# Designing a minibinder for citrate lyase acyl carrier protein

The target is citrate lyase acyl carrier protein from Negativicutes.

Target sequence: MAQLVKAAQAGFDEKNDALVTVEPITSGIEIELTSKVMRQYGDQIKSVILNTVKEAGFDGVKVTVQDKNAWDYTIKARVLGALERGSKA

Starting binder: MEEQRRFLQEVLARLAKAEGIPEIIAVVLTAMQRLLDDAPFRGMSEGKLEEWAEQIIAAIDDPEAKALARREFPRFLRLRRRHEERRRQ

This is the structural model for those sequences.
């Protein structure tokens, strides 16, 4: 069972990357996405973020993502990195 | 040439700071995406990319992430060759 205990951040607000911030909330998974490809891929990117948080076993997380055309796997890795940092005291 | 060298130095610096497998993967993936897509890097030879791969892989402290990088680099070279062939056609 993984719990987010503090806010944390991974990634860079740069071309081909995504800056991911995670924050603890009471329950559920909230996602805020800004993306250079929002119109074309926004729903797909939100699904990647949501599935990543669920598969990692976290609840009570708000995820804010600033995407500049990163590959889906890069976004997944940045979300996991932020969650890992935020789960450590 | 200077832009290429500066890019490699930045990748190595980010790897030195990376904590955990997800962050290492993300640094490598963002580097691959730029090397594949960005015009300043399109002219790099495979020999030069192999030199860079050796330096990047050596900088990875985590054995699992190092093994992943060794496995994925040949796939990256194959993908890049296909992109170069398409641009010539």
């Amino acid at each position: 069972m993984a719990q987010l205990v503090k806010a944390a951040q991974a990634g860079f607000d740069e071309k081909n990357d995504a800056l991911v911030t995670v924050e603890p909330i009471t329950s559920g998974i909230e996602i805020e996405l800004t993306s250079k490809v929002m119109r074309q891929y926004g729903d797909q990117i939100k699904s990647v973020i949501l599935n990543t948080v669920k598969e990692a076993g976290f609840d009570g997380v708000k995820v804010t993502v600033q995407d500049k055309n990163a590959w889906d796997y890069t976004i997944k890795a940045r979300v996991l990195g932020a969650l890992e940092r935020g789960s450590k005291a | 040439m200077e832009e290429q060298r500066r890019f490699l130095q930045e990748v190595l610096a980010r790897l030195a700071k990376a904590e955990g497998i997800p962050e290492i993967i993300a640094v490598v993936l963002t580097a691959m995406q730029r090397l594949l897509d960005d015009a300043p890097f399109r002219g790099m030879s495979e020999g030069k990319l192999e030199e860079w791969a050796e330096q990047i892989i050596a900088a990875i402290d985590d054995p699992e992430a190092k093994a992943l990088a060794r496995r994925e680099f040949p796939r990256f070279l194959r993908l890049r060759r296909r992109h170069e062939e398409r641009r010539r056609q």

Every structure and effect on binding described here comes from computation, not from experiment.

## Helix 1 and the middle of helix 2

Problem: What does E10D do in the binder's helix 1?

Solution: It is predicted to be neutral, so the starting design remains the running best. Neither Glu10 nor the shorter Asp keeps steady contact with the target.

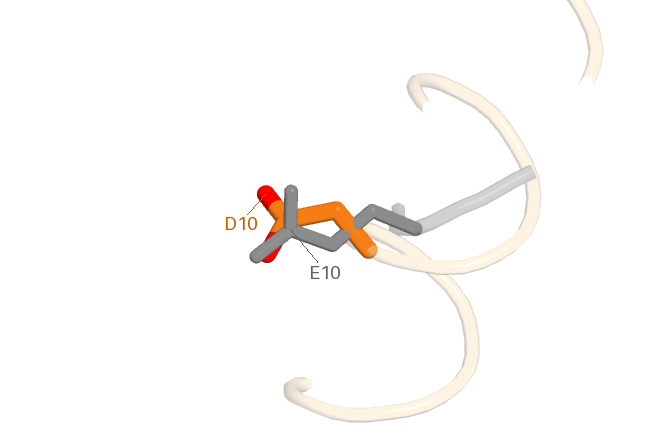
E10D, with the old binder laid onto the new pose and no target residue near enough to draw; close-ups show old side chains gray, new ones orange and target residues blue. Here and below, any dashes link polar atoms that lie close in one sampled model; the description keeps to bonds found in a majority of the models.

Problem: How does E10Y + Q33F + R34Q fare?

Solution: It scores far below the running best, with no reliable docked structure. In the starting binder, Gln33 and Arg34 rest against target Asn16, and Gln33 hydrogen-bonds to the backbone of target Asn69 and Trp71. Phenylalanine cannot make those bonds, a plausible but unisolated cause.

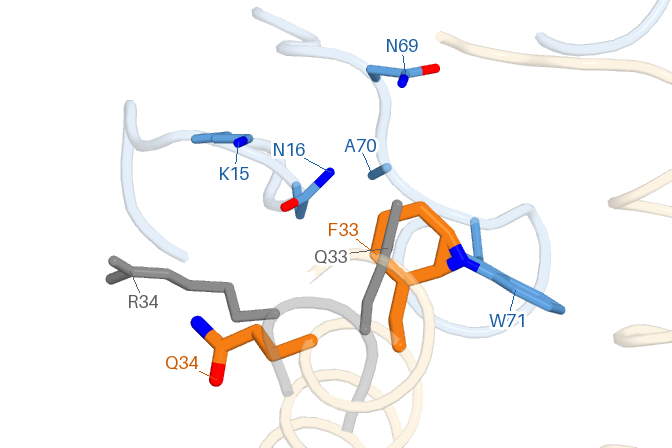
Q33F and R34Q with target Lys15, Asn16, Asn69, Ala70 and Trp71.

Problem: What about E10D + A26V + L29M?

Solution: This mutant underperforms badly in silico and has no dependable pose. Binder Ala26 normally lies against target Arg78, and Leu29 against Trp71, Tyr73 and Thr74. Since E10D alone is neutral, suspicion falls on the two reshaped helix 2 side chains.

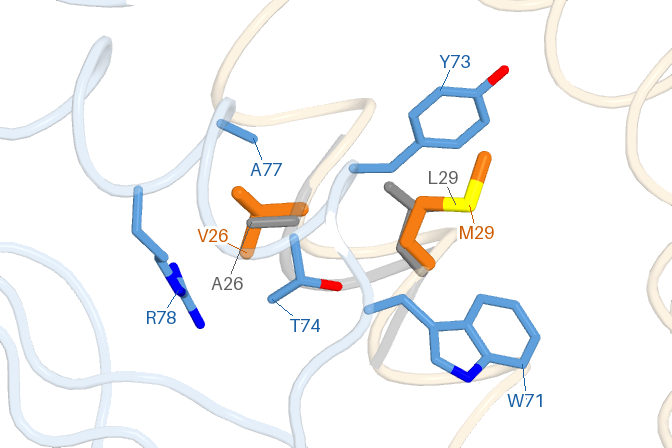
L29M and A26V with target Trp71, Tyr73, Thr74, Ala77 and Arg78.

Problem: What follows from I25W in helix 2?

Solution: Predicted affinity is about unchanged, and the edit is left behind. Binder Ile25 only grazes target Tyr73 and Ala77, and the larger tryptophan finds no lasting contact.

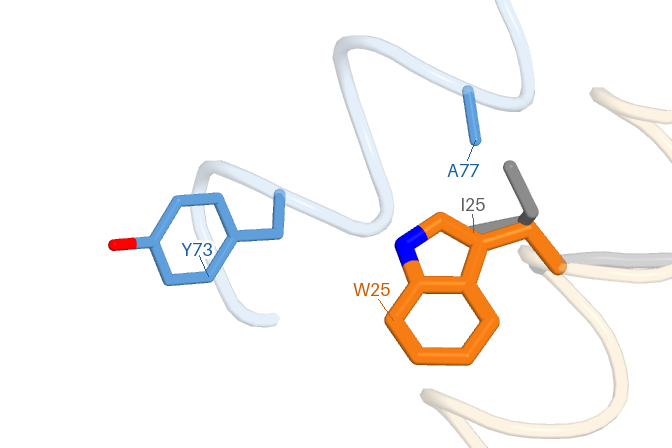
I25W with target Tyr73 and Ala77.

Problem: How does E2P, at the start of helix 1, compare?

Solution: It is predicted to be beneficial and becomes the running best. Neither residue holds a contact with the target, so the interface offers no explanation. Proline is often well tolerated in a helix's first turn.

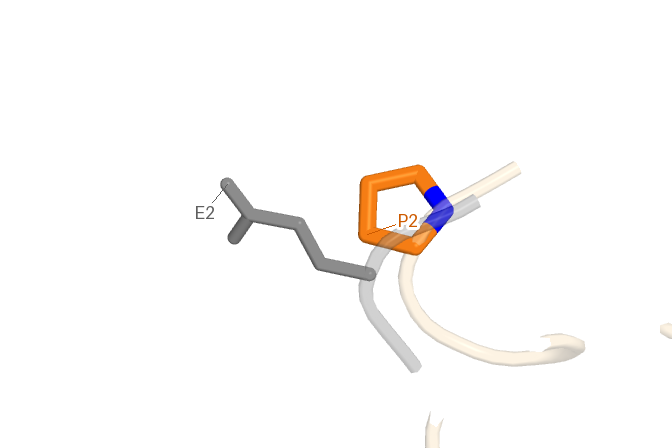
E2P, with no target residue near enough to draw.

Problem: What happens with R14I + L29M + Q33M?

Solution: The mutant is predicted to be strongly deleterious, and its placement is uncertain. Isoleucine cannot reproduce the salt bridge from binder Arg14 to target Glu14. Methionine lacks the amide with which Gln33 bonds to target Asn16 and the nearby backbone, and Leu29 changes too, so the blame cannot be divided.

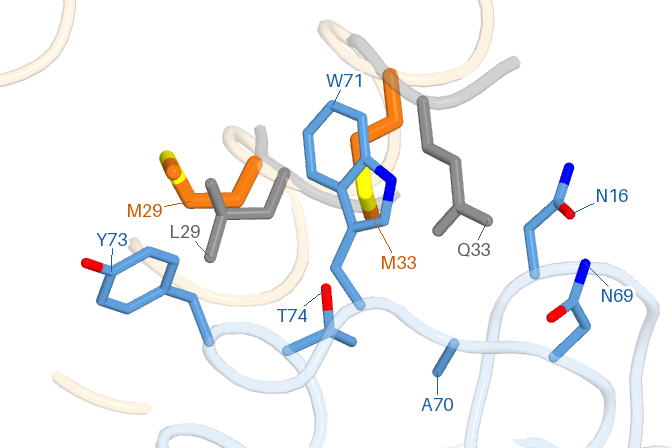
Q33M and L29M, laid onto the earlier design's pose, with target Asn16, Asn69, Ala70, Trp71, Tyr73 and Thr74.

Problem: And R14Q + L29I + D37S + D38E?

Solution: Predicted affinity is far lower, again without a trustworthy pose. The edits alter the binder's salt bridges to target Glu14 and Lys15, made by Arg14 and Asp38, and put a β-branched residue beside target Trp71 and Tyr73. Any of these could matter; Asp37 has no steady contact to lose.

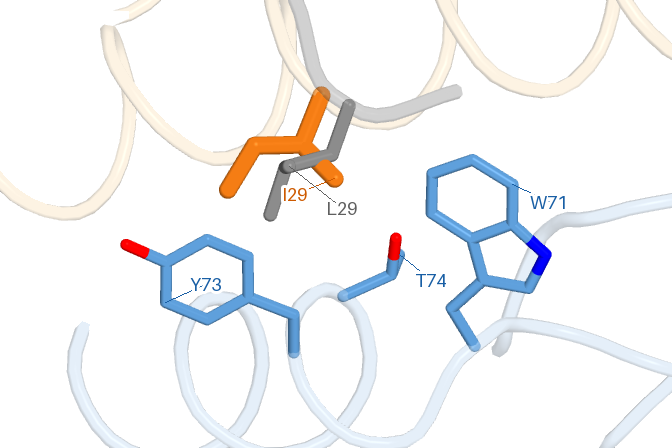
L29I with target Trp71, Tyr73 and Thr74.

## The ends of helix 2, and helices 3 and 4

Problem: What is the effect of E23Q?

Solution: It scores below the running best. The salt bridge from binder Glu23 to target Arg85 becomes a hydrogen bond. Glutamine has nearly the same shape, so the negative charge appears to be what counts.

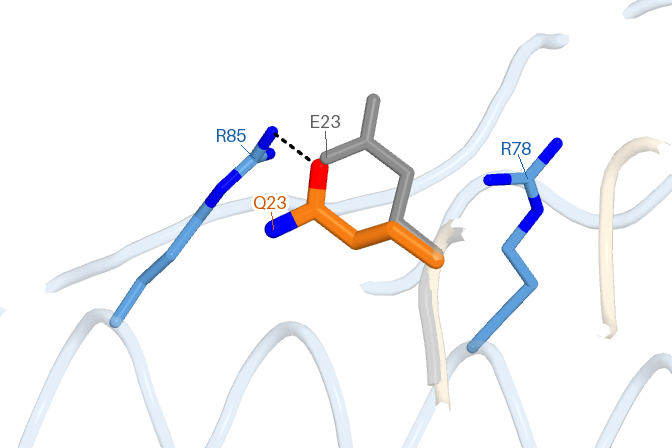
E23Q with target Arg78 and Arg85.

Problem: Where does P22M + D37E land?

Solution: It outperforms the running best in silico and replaces it. Binder Met22 reaches target Ala77 as well as Leu80, which proline already touches. Glu37, longer than aspartate, gains a hydrogen bond to target Trp71. Either edit could supply the gain.

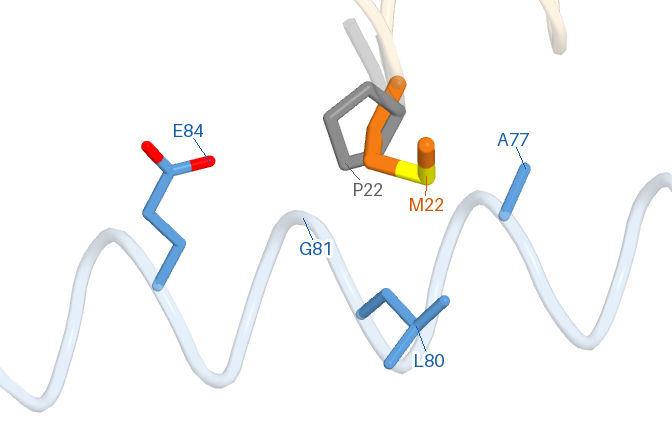
P22M with target Ala77, Leu80, Gly81 and Glu84.

Problem: What comes of M22A + E50R + F76H?

Solution: Predicted affinity is higher, and all three edits carry forward. Binder Ala22 keeps only target Leu80, while Ile25 takes up Ala77. His76, in helix 4, meets target Trp71 where phenylalanine had no stable contact; Arg50, in helix 3, makes none.

Elsewhere, binder Arg34 gains a salt bridge to target Glu14, and binder Glu10 no longer sits close to that like charge, though Glu37 loses its bond to Trp71. No single edit can be credited.

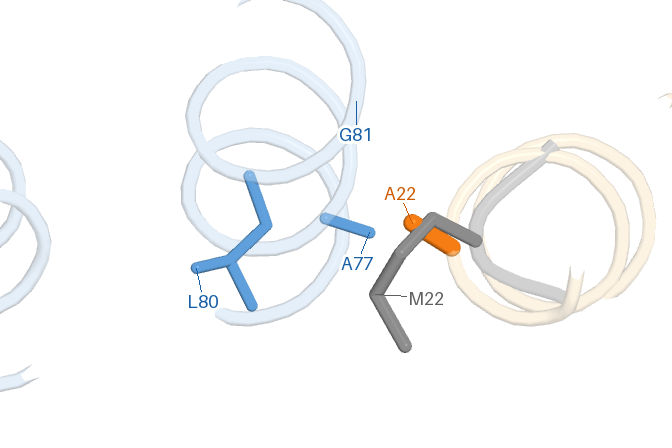
M22A with target Ala77, Leu80 and Gly81.

## Around the target's Trp71 and Tyr73

Problem: How does I24V + A31G + M32L + G47A perform?

Solution: It scores above the running best and takes its place. Of the edited positions, only 32 touches the target, with leucine lying against Trp71 as methionine did. Binder Glu37 now hydrogen-bonds to target Asn16, and His76 to Trp71, suggesting that the edits together adjust the fit.

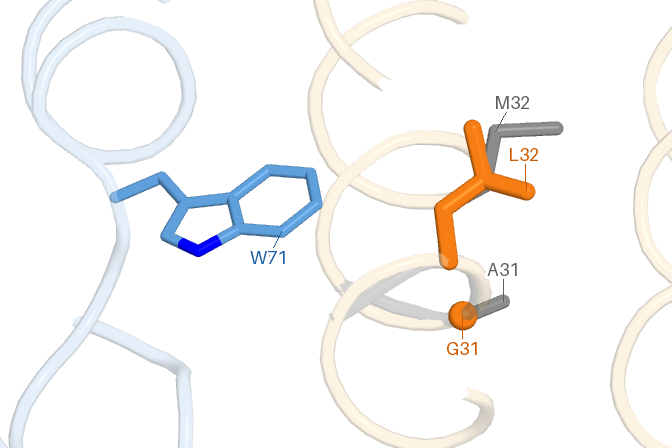
M32L and A31G with target Trp71.

Problem: What does R14M + I25A + L29Y + R34Y do?

Solution: It is predicted to be strongly deleterious. Binder positions 14 and 34 both lose their salt bridges to target Glu14, and Tyr29 trades target Trp71 for Thr74. Ala25 only brushes target Ala77, and helix 4 loses its Tyr73 contact through Leu68. New hydrogen bonds from binder Gln33 and Glu37 apparently cannot compensate.

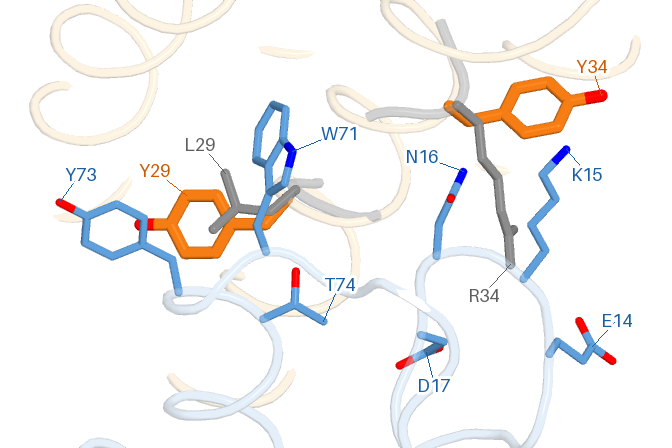
L29Y and R34Y with target Glu14, Lys15, Asn16, Asp17, Trp71, Tyr73 and Thr74.

Problem: How about L32I + Q33M?

Solution: This pair scores far below the running best and yields no credible complex. Methionine cannot supply binder Gln33's hydrogen bonds to the target backbone, echoing the earlier Gln33 mutants. Isoleucine's different branching may also fit target Trp71 poorly.

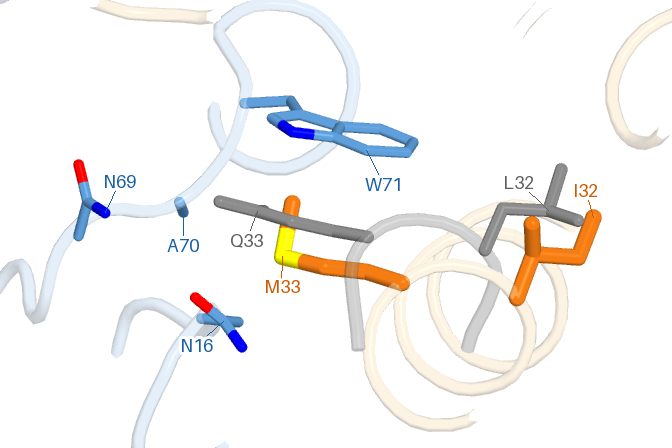
Q33M and L32I with target Asn16, Asn69, Ala70 and Trp71.

Problem: What is the result of E23Y + L29Y + T30S?

Solution: Predicted affinity is much lower. Binder Tyr23 touches target Gly81 and hydrogen-bonds to Arg85 but lacks the charge, as Gln23 did. Tyr29 keeps target Trp71 and Tyr73, yet binder Leu68 loses Tyr73 and His76 its bond to Trp71, perhaps through crowding. Ser30, like threonine, only skims the target.

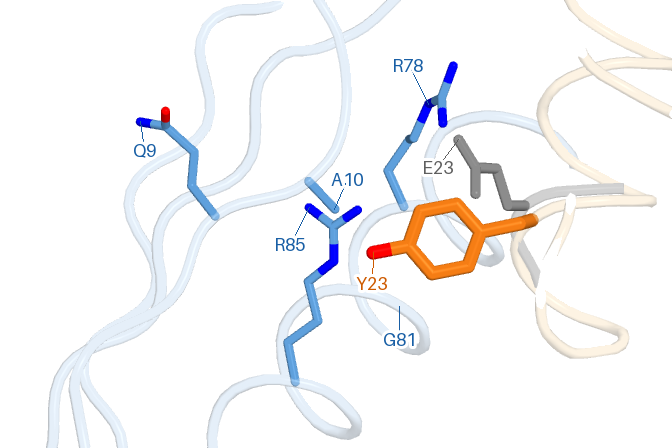
E23Y with target Gln9, Ala10, Arg78, Gly81 and Arg85.

Problem: How does L29R + L36Y compare?

Solution: It underperforms severely in silico, with no well-defined pose. Both binder leucines lie against target Trp71. A charged side chain and a bulky polar ring probably suit this nonpolar surface less well.

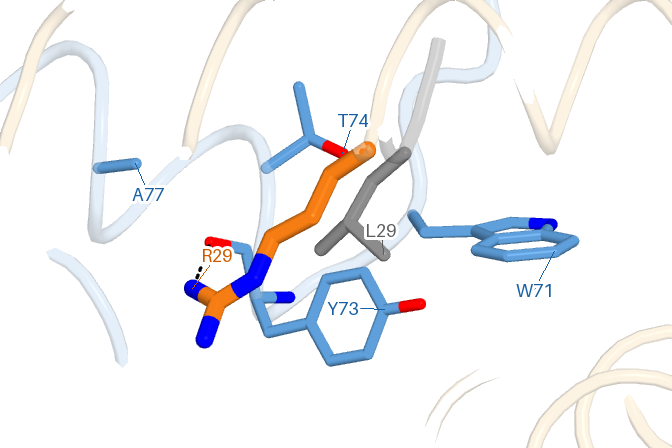
L29R with target Trp71, Tyr73, Thr74 and Ala77.

## Along helix 2 and its neighbors

Problem: What happens with I25L + A26V + E37Q + D38A?

Solution: The mutant scores far below the running best. Binder Val26 keeps target Arg78 and Gln37 keeps Asn16, but Leu25 loosens from Ala77 and Ala38 gives up the salt bridge to Lys15. Both bridges to target Glu14 and the Leu80 contact also disappear, suggesting a broadly disturbed fit.

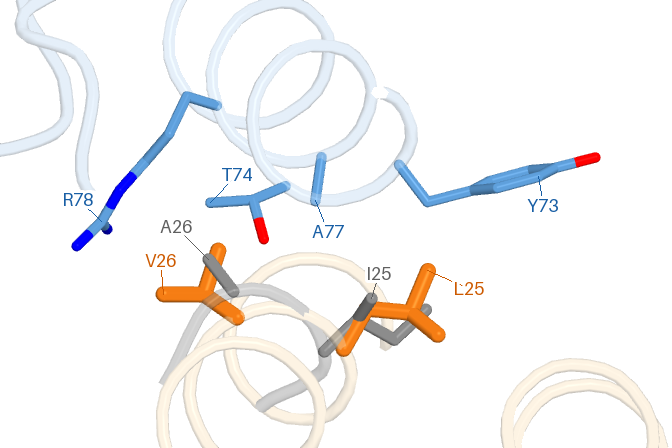
A26V and I25L with target Tyr73, Thr74, Ala77 and Arg78.

Problem: What about the edits A22L + L32I + R34K?

Solution: Predicted affinity falls sharply, although each residue keeps its main partner. Binder Lys34 still pairs with target Glu14 but lacks arginine's hydrogen bond to the Lys15 backbone. Binder Ile25 loses target Ala77, and His76 its bond to Trp71, while contacts with target Phe12 and Asp17 appear. Similar chemistry may not preserve geometry.

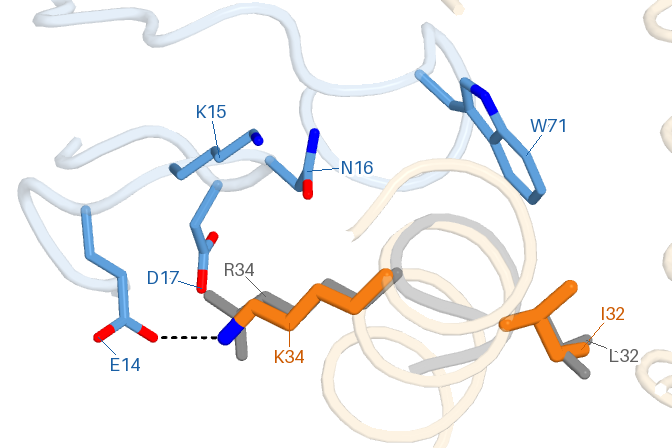
R34K and L32I with target Glu14, Lys15, Asn16, Asp17 and Trp71.

Problem: How does A22M + L29F + L68F + H76Y fare?

Solution: It underperforms by a wide margin in silico. The larger binder side chains keep or extend their packing, but Tyr76 lacks histidine's hydrogen bond to target Trp71, and Glu37 loses its bond to Asn16. Met22 has already appeared in an improved mutant, so crowding by three larger rings around target Trp71 and Tyr73 seems likelier.

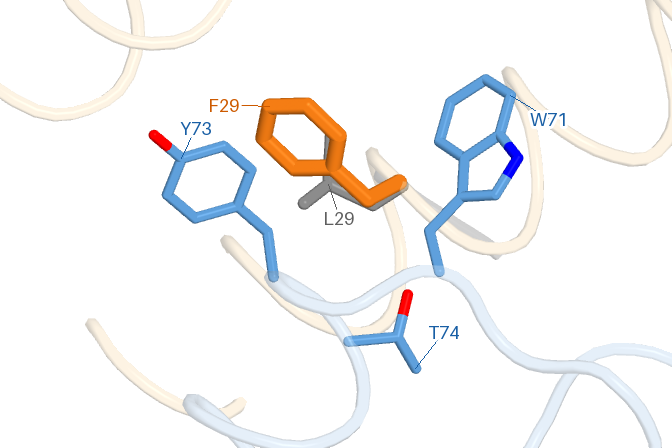
L29F with target Trp71, Tyr73 and Thr74.

Problem: What does R14L do in helix 1?

Solution: It is predicted to be neutral and is not kept. Binder Leu14 loses the salt bridge to target Glu14, which therefore looks dispensable here, perhaps because Arg34 serves the same partner.

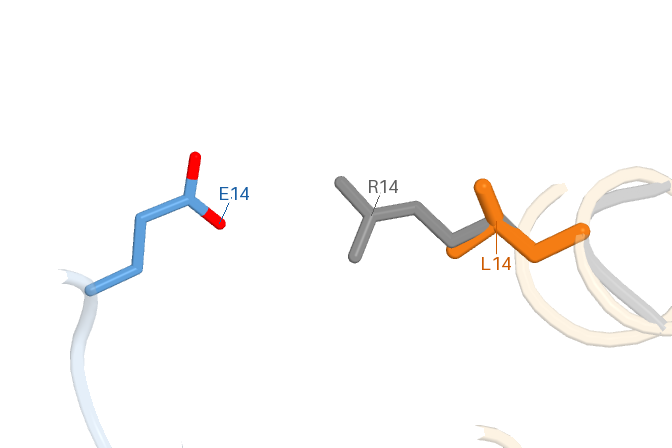
R14L with target Glu14.

## The whole interface

The overall best design carries E2P + P22A + I24V + A31G + M32L + D37E + G47A + E50R + F76H. It scores far above the start, and its interface is predicted with confidence.

Best binder: MPEQRRFLQEVLARLAKAEGIAEVIAVVLTGLQRLLEDAPFRGMSEAKLREWAEQIIAAIDDPEAKALARREFPRHLRLRRRHEERRRQ

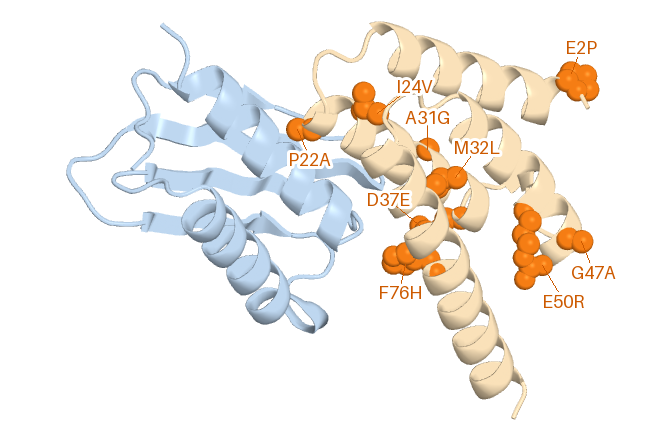
The final complex, target pale blue and binder pale orange, with side chains that differ from the start as orange spheres.

The predictions favor a binder whose helix 2 surrounds target Trp71 with leucines at 29, 32 and 36, while Gln33 hydrogen-bonds to the adjoining backbone. Helix 4 adds His76 against Trp71, and Leu68 and Glu72 against Tyr73. Nonpolar Ala22, Ile25 and Ala26 meet target Leu80, Ala77 and Arg78.

At the edges, the models favor a negative charge at binder position 23 for target Arg85, the best-isolated preference. Binder Arg34, Glu37 and Asp38 match target Glu14, Asn16 and Lys15, while positions 10 and 14 show some tolerance.

The predictions argue against neutralizing Glu23, removing Gln33's amide, replacing Leu29 or Arg34, and adding bulky rings around target Trp71 and Tyr73. Only the first is tested alone; the others rest on mutants with several edits.